Client: Which surface of the target does this nanobody cover?

Consultant: A largely hydrophobic helical face and an adjoining loop of a Caenorhabditis SXP/RAL-2 family protein with an Ani s 5-like cation-binding domain. All structures and binding outcomes here are computed, not measured.

Client: The target is: MINILLVDNFLISFKRMPEKKEELLAAGLSSEAADGIIRIGEEAEEKAARIGQPKNVLDAIGRIGTLLKDLDTFIKTQSKQDQEAFKKVMEKKKAEMEAAAKK

The starting nanobody, numbered sequentially rather than by an antibody scheme, is: QVQLQESGGGLVQPGGSLRLSCAASGFTSAITFDSWVRQAPGEGREWVSDISRAGAIKFYADSVKGRFTIARDNVKNTLYLLMDSLKSDDTAVYYCARFEIYLDGFGITYKIHWGQGTQVTVSS

Folding the sequences together gives this model.
């Protein structure tokens, strides 16, 4: 699950749509790719628990950037079908975040 | 194009209070958050406080925690900094800033819009 726990509409948008394995499979991801995406999200949550709350919004944004880089690195090791399916998942999430931010 | 204008600065005695305002105009479809940043004479800019678009998430520099409050009014499109228990060290030009955040594939970039600043002077 891509999860940023400490923020409002902008960053809460990642949390409001938890990425369950079932949702990733329905989007066309393989079980292996879905498991890897979830693992990377869980690792980011474990790190956040260790290092504590962000100091400011740019620190929070930087943590999201690191998470996105790790996901990109992982998905590029997966099939072309997995890469295309994940790209659509991320485009949908981006559109939802942008719609929420306009309120 | 986003434009920002601060007001509410002035001369105040130590222990006093001020409310700074930042009127925002212009349109953006980007994800944003707002900040106060200050610059004391002869020093670089120092981050003071952030607020998220909905106003639920706020951050403060350690030097101002418990004394300053950031707030926003999204109907008036106005950002505030409520400053209490002012000290001489708070003397600075205060700038509001709006960060526009862009998600581009797996990258994050941002643009900053700055106001022109408002002077706060804390002096006996």

What does L103I do? In the binder's CDR3, Leu103 lies against target Lys94 and Met97, with a backbone hydrogen bond to that lysine.

Consultant: Predicted binding is essentially unchanged, so the start remains our baseline. Ile103 touches target Phe10 and Met97 and keeps the hydrogen bond, which presumably needs no particular side chain.

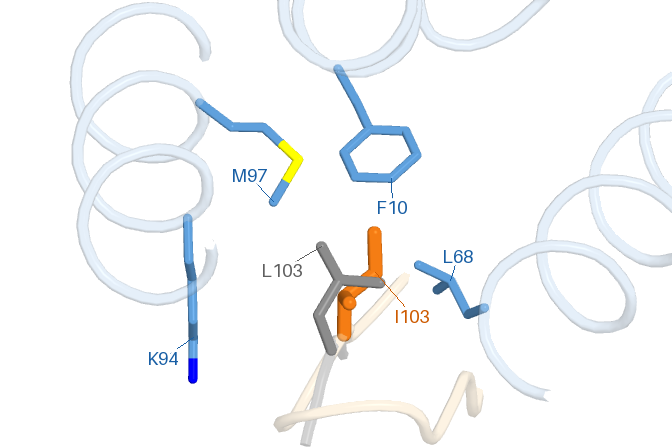
L103I near Phe10, Lys94 and Met97, with the old side chain gray, the new one orange and target residues blue. Throughout, dashed lines are the polar contacts of just the one model drawn; the description keeps to bonds found in a majority of the models.

Client: And G55T/F106L/I108M? Gly55 has no steady partner, Phe106 meets target Leu68, Asp72, Phe86 and Met90, and Ile108 meets target Ile61, Ile64, Gly65 and Leu68.

Consultant: Predicted affinity stays about level, and the baseline stands. In a shifted pose, Leu106 trades target Leu68 for Leu71, Met108 loses target Gly65, and Thr55 only grazes the surface. These helices seem to accept other hydrophobic shapes.

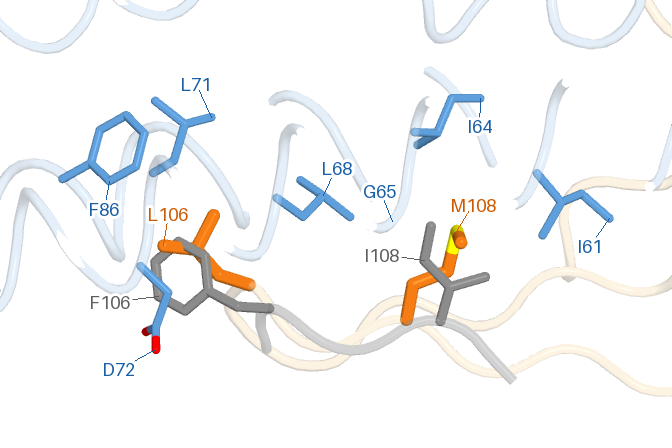
F106L/I108M among target Ile61, Ile64, Leu68, Leu71 and Phe86.

Client: What about F99V/G107D in CDR3? Phe99 rests on target Leu58, while Gly107 has no lasting contact.

Consultant: The modelled interface improves, making this the baseline. Neither new residue holds a contact, but Phe106 gains target Leu71 and Tyr110 gains target Ile61. The loop may settle better, though neither mutation can be credited alone.

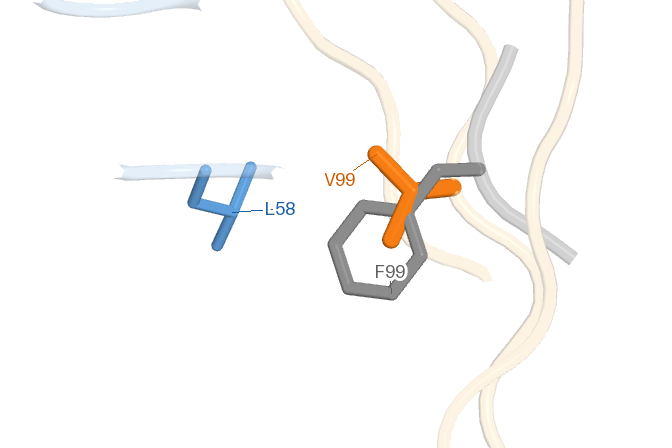
F99V beside target Leu58.

Client: Next is D34T/A54N/Y110I. Asp34 in CDR1 has no steady contact, Ala54 in CDR2 brushes target Asp8, and Tyr110 covers target Leu58 and Ile61.

Consultant: Predicted affinity rises, and all three carry forward. Ile110 keeps only target Ile61, while Thr34 and Asn54 lack steady partners. Framework Trp47 gains target Val57 and Leu58, and Ser52 loses its hydrogen bond to target Asp8. These mixed changes don't clearly explain the gain.

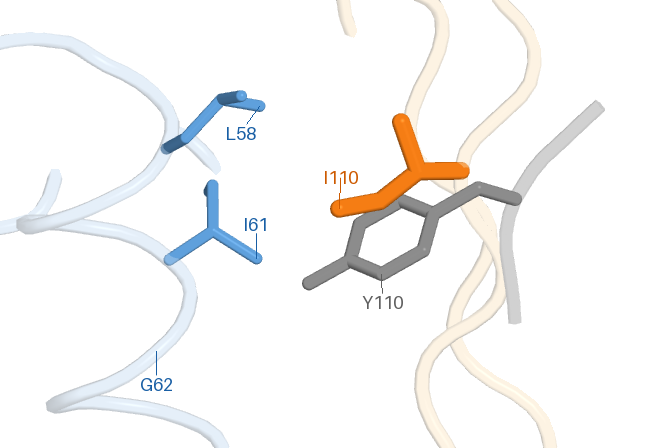
Y110I with target Leu58, Ile61 and Gly62.

Client: How does F33R/D104Q fare? Phe33 sits against target Val57, and Asp104 skims target Lys94.

Consultant: Predicted binding is greatly reduced. Both replacements keep those neighbors, but the pose moves, parting Phe59 from target Val57 and Leu103 from target Met97. A charge beside the hydrophobic valine is a plausible cause, though it isn't isolated.

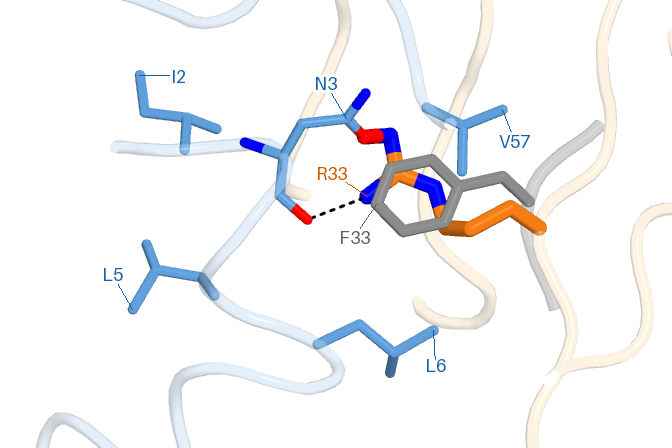
F33R near target Leu5, Leu6 and Val57.

Client: And D104R alone, reversing the charge that skims target Lys94?

Consultant: It is computed to be roughly neutral and isn't kept. Arg104 touches the lysine just as lightly, suggesting that charge matters little here and pointing further toward Arg33 in the previous candidate.

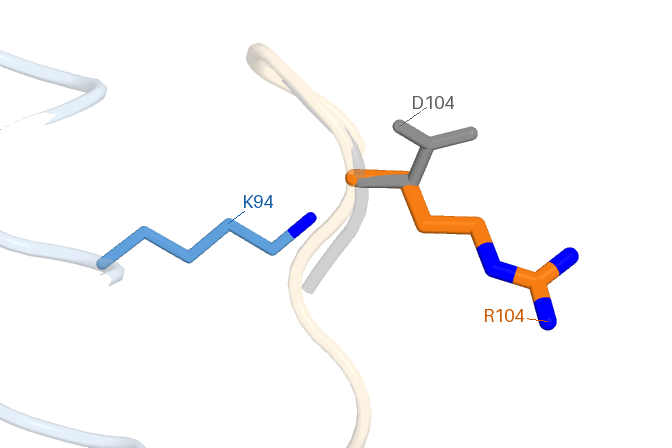
D104R beside target Lys94.

Client: Consider D50Y/V99L/F106I. Asp50 in CDR2 contacts target Asn56 and Val57, hydrogen bonding to the valine's backbone. Val99 grazes that valine, and Phe106 nestles among target Leu68, Leu71, Asp72, Phe86 and Met90.

Consultant: This is computed to be strongly unfavorable, with no reliable binding pose. Tyrosine may break the aspartate's bond and crowd the target loop, but the other mutations could contribute.

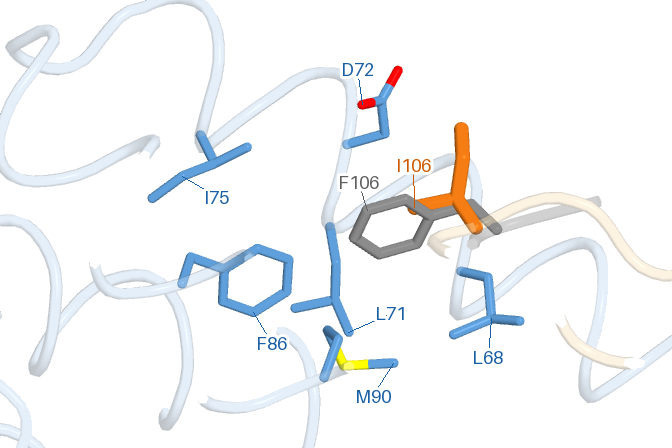
F106I among target Leu68, Leu71, Phe86 and Met90.

Client: What of T28S/S29D/L103I? Neither CDR1 residue holds a contact, while Leu103 bonds to target Lys94 and touches Met97.

Consultant: Predicted affinity hardly moves, so the baseline stays. Ile103 keeps the backbone bond but loses the methionine. As the pose shifts, Val99 gains target Val57 and Ile110 gains target Leu58, perhaps compensating.

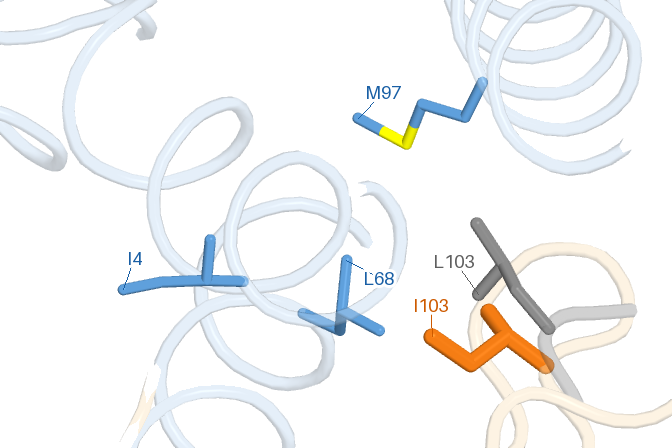
L103I with target Ile4, Leu68 and Met97.

Client: And T32N/R53G? Thr32 has no regular partner, and Arg53 just reaches target Ala101.

Consultant: Predicted binding is about unchanged, and neither is retained. Phe106 adds target Ile75, but the new residues make no steady contact, so both positions look peripheral.

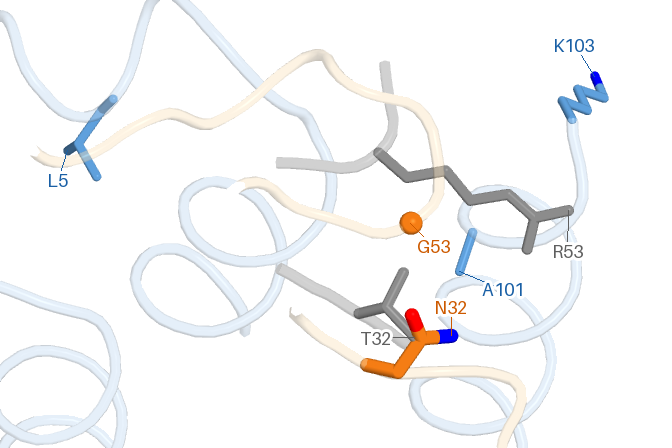
T32N/R53G near target Leu5, Ala101 and Lys103.

Client: How about D50Q/R53I/L103Y? That alters Asp50, bonded to target Val57, along with Arg53 near target Ala101 and Leu103 at target Lys94 and Met97.

Consultant: Predicted affinity falls steeply, and the binder can't be placed with confidence. Positions 53 and 103 tolerate some change, so I suspect the longer, neutral glutamine fails to reproduce Asp50's bond.

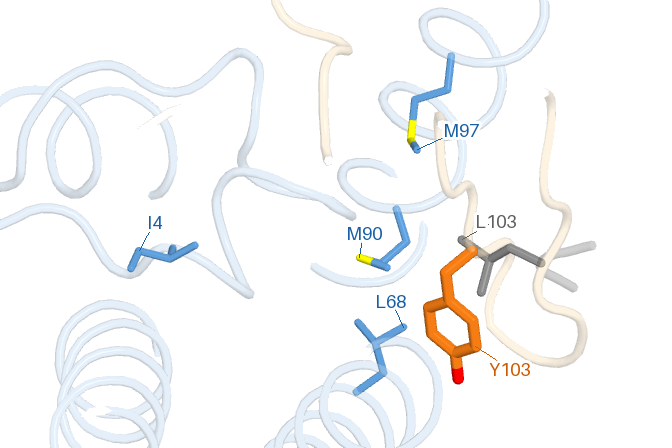
L103Y near target Leu68, Met90 and Met97.

Client: Then D50M/R53V/D104E, changing the same CDR2 residues plus Asp104 at the edge of target Lys94?

Consultant: The modelled interface deteriorates severely, leaving no trustworthy pose. Methionine is a poor hydrogen bond acceptor. Every candidate replacing Asp50 shares this outcome, which implicates that position without isolating it.

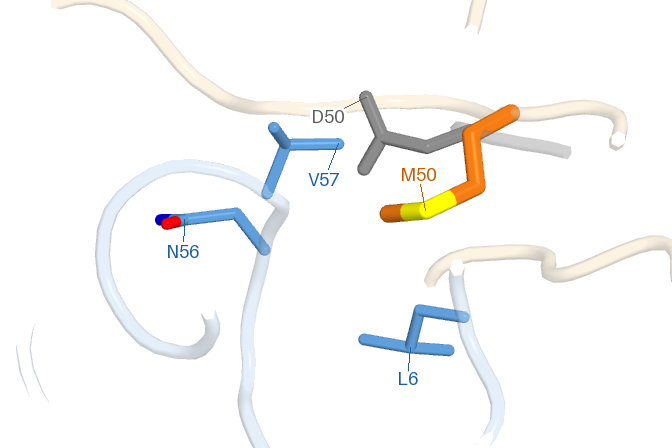
D50M beside target Leu6, Asn56 and Val57.

Client: What happens with S29L/F59H/I110L? Ser29 has no steady partner, Phe59 in CDR2 spans target Pro54, Asn56, Val57 and Ala60, and Ile110 touches target Ile61.

Consultant: There is a large fall in predicted affinity. The pose shifts, and His59 meets only target Lys55 and Asn56. Leu110 keeps its neighbor and Leu29 finds none. The smaller, more polar ring probably covers the loop less well.

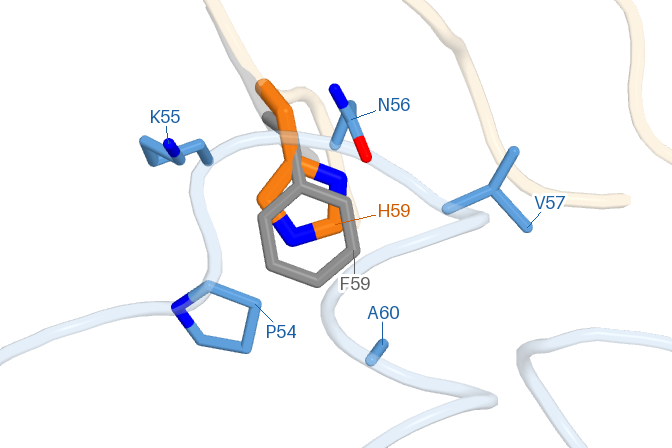
F59H against target Pro54, Lys55, Asn56, Val57 and Ala60.

Client: And S52Y/N54D? Neither CDR2 residue steadily touches the target in the baseline.

Consultant: Predicted binding is sharply reduced, and no dependable pose emerges. The contacts don't explain it. Tyrosine might be too bulky, or the new aspartate might repel target Asp8.

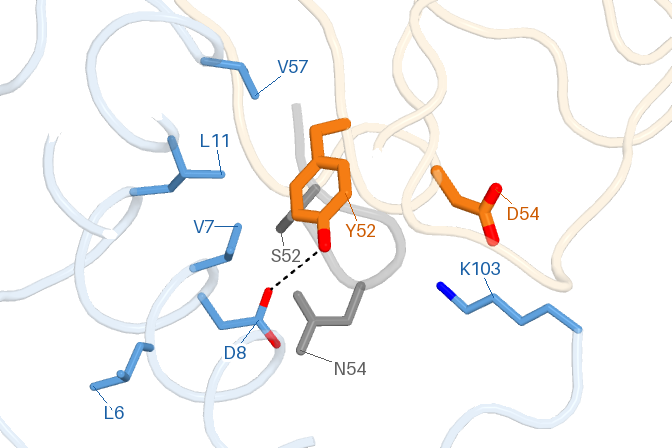
S52Y/N54D near target Leu6, Val7, Asp8 and Val57.

Client: What does I110Y do? It returns the starting residue where Ile110 touches target Ile61.

Consultant: Predicted binding is improved, giving a new baseline. Tyr110 spans target Leu58 and Ile61, probably thanks to its broader ring. Ile31 gains target Phe10, and Lys58 and Phe59 engage target Gln53, though Leu103 loses target Met97. The earlier gain from D34T/A54N/Y110I therefore likely comes from one or both of the other mutations.

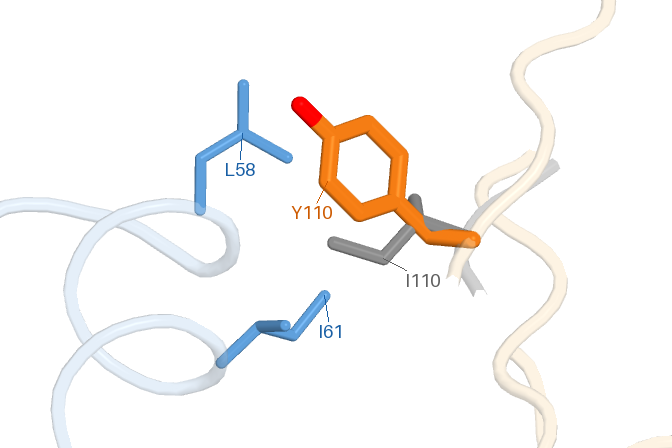
I110Y beside target Leu58 and Ile61.

Client: Take I57N/V99L/Y110W. Binder Ile57 leans on target Leu6, Val99 on target Val57, and Tyr110 on target Leu58 and Ile61.

Consultant: The modelled interface deteriorates markedly. Leu99 and Trp110 keep those partners, but Asn57 merely brushes target Asn9, and the shifted pose takes Phe33 and Trp47 off target Val57. Lost hydrophobic contact or extra CDR3 bulk could be responsible.

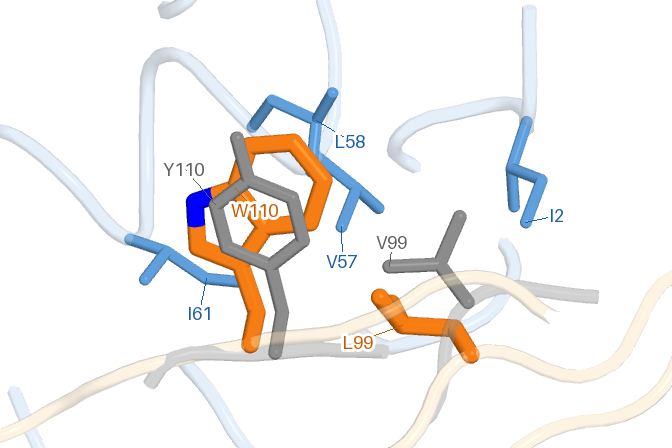
V99L/Y110W near target Val57, Leu58 and Ile61.

Client: And A56K, at a CDR2 position with no steady contact?

Consultant: Predicted affinity is much the same, so the baseline holds. Ile57 adds target Asp8, while Lys56 finds no partner and probably faces solvent.

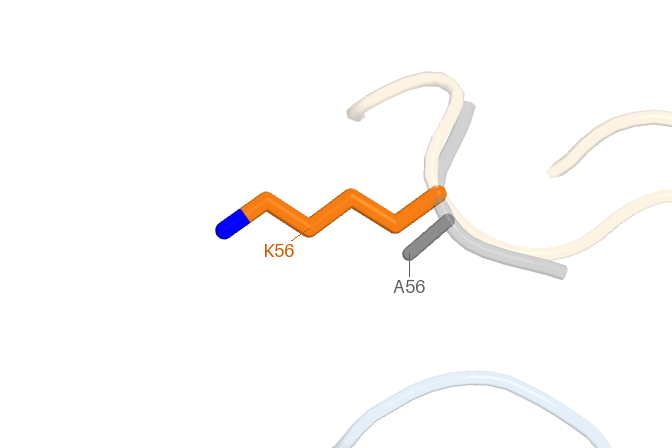
A56K, with no target residue close enough to draw.

Client: What about S35Y/I57Y/L103W? Ser35 grazes target Val57, Ile57 rests on target Leu6, and Leu103 touches and bonds to target Lys94.

Consultant: The combination is computed to be highly unfavorable. Trp103 adds target Phe14, Met90, Lys93 and Met97, yet Tyr57 scarcely reaches target Leu6. Trp47 loses target Val57 and Leu58, which Tyr35 only brushes, and Lys58 loses its backbone bond to target Gln53. More helix contact apparently can't offset a disturbed grip around the loop.

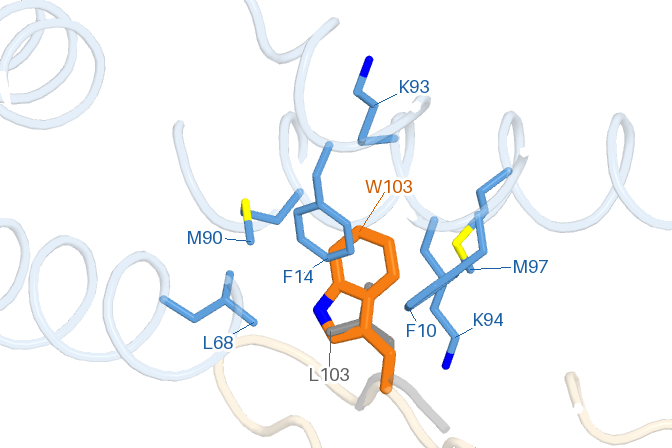
L103W among target Phe14, Met90, Lys93, Lys94 and Met97.

Client: And I57N/G105I/Y110M? Ile57 meets target Leu6, Gly105 skims target Met90, and Tyr110 covers target Leu58 and Ile61.

Consultant: Predicted affinity falls a long way. Met110 keeps both partners and Ile105 contacts target Met90 and Glu91, but the pose shifts, losing contacts with target Leu6, Phe10 and Gln53. Binder Ile57 may matter for both shape and hydrophobicity, since asparagine and tyrosine each accompany large losses, though never as lone mutations.

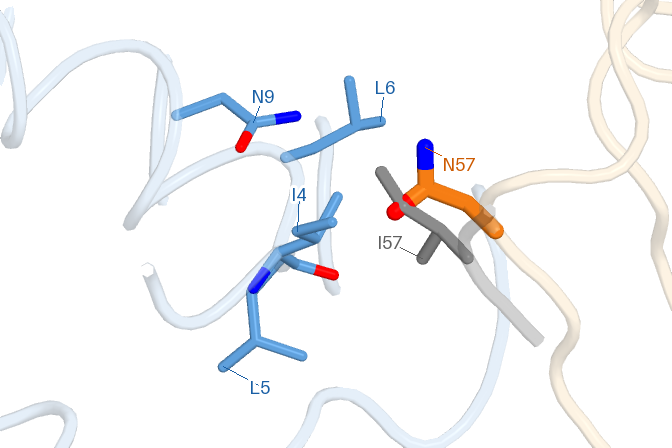
I57N near target Ile4, Leu5, Leu6 and Asn9.

Client: Which candidate ranks highest overall?

Consultant: The one carrying D34T/A54N/F99V/G107D, with Tyr110 restored. Its modelled pose is confident, and predicted binding is greatly improved over the start.

Its sequence is: QVQLQESGGGLVQPGGSLRLSCAASGFTSAITFTSWVRQAPGEGREWVSDISRNGAIKFYADSVKGRFTIARDNVKNTLYLLMDSLKSDDTAVYYCARVEIYLDGFDITYKIHWGQGTQVTVSS

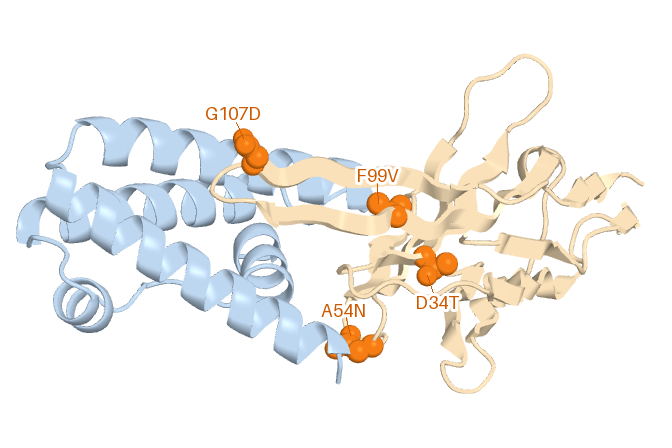
The final complex, with the target pale blue, the binder pale orange and side chains differing from the start as orange spheres.

Client: So what does this target want from a binder?

Consultant: The predictions favor a close fit around target Gln53 through Leu58. The binder supplies Asp50 for a hydrogen bond to the target backbone, with aromatic Phe33, Trp47 and Phe59 around it and compact Val99 nearby. Along the helices they favor hydrophobic side chains: Ile57 on target Leu6, Tyr110 across target Leu58 and Ile61, and Phe106 and Ile108 around target Leu68. Either leucine or isoleucine suits binder position 103, whose backbone bonds to target Lys94.

Mostly on the evidence of combined mutations, they disfavor replacing binder Asp50 or Ile57, putting a charge at 33 or a polar ring at 59, and adding bulk at 35 or 52. Extra helix contacts appear to be a poor trade when they cost the hold on the loop.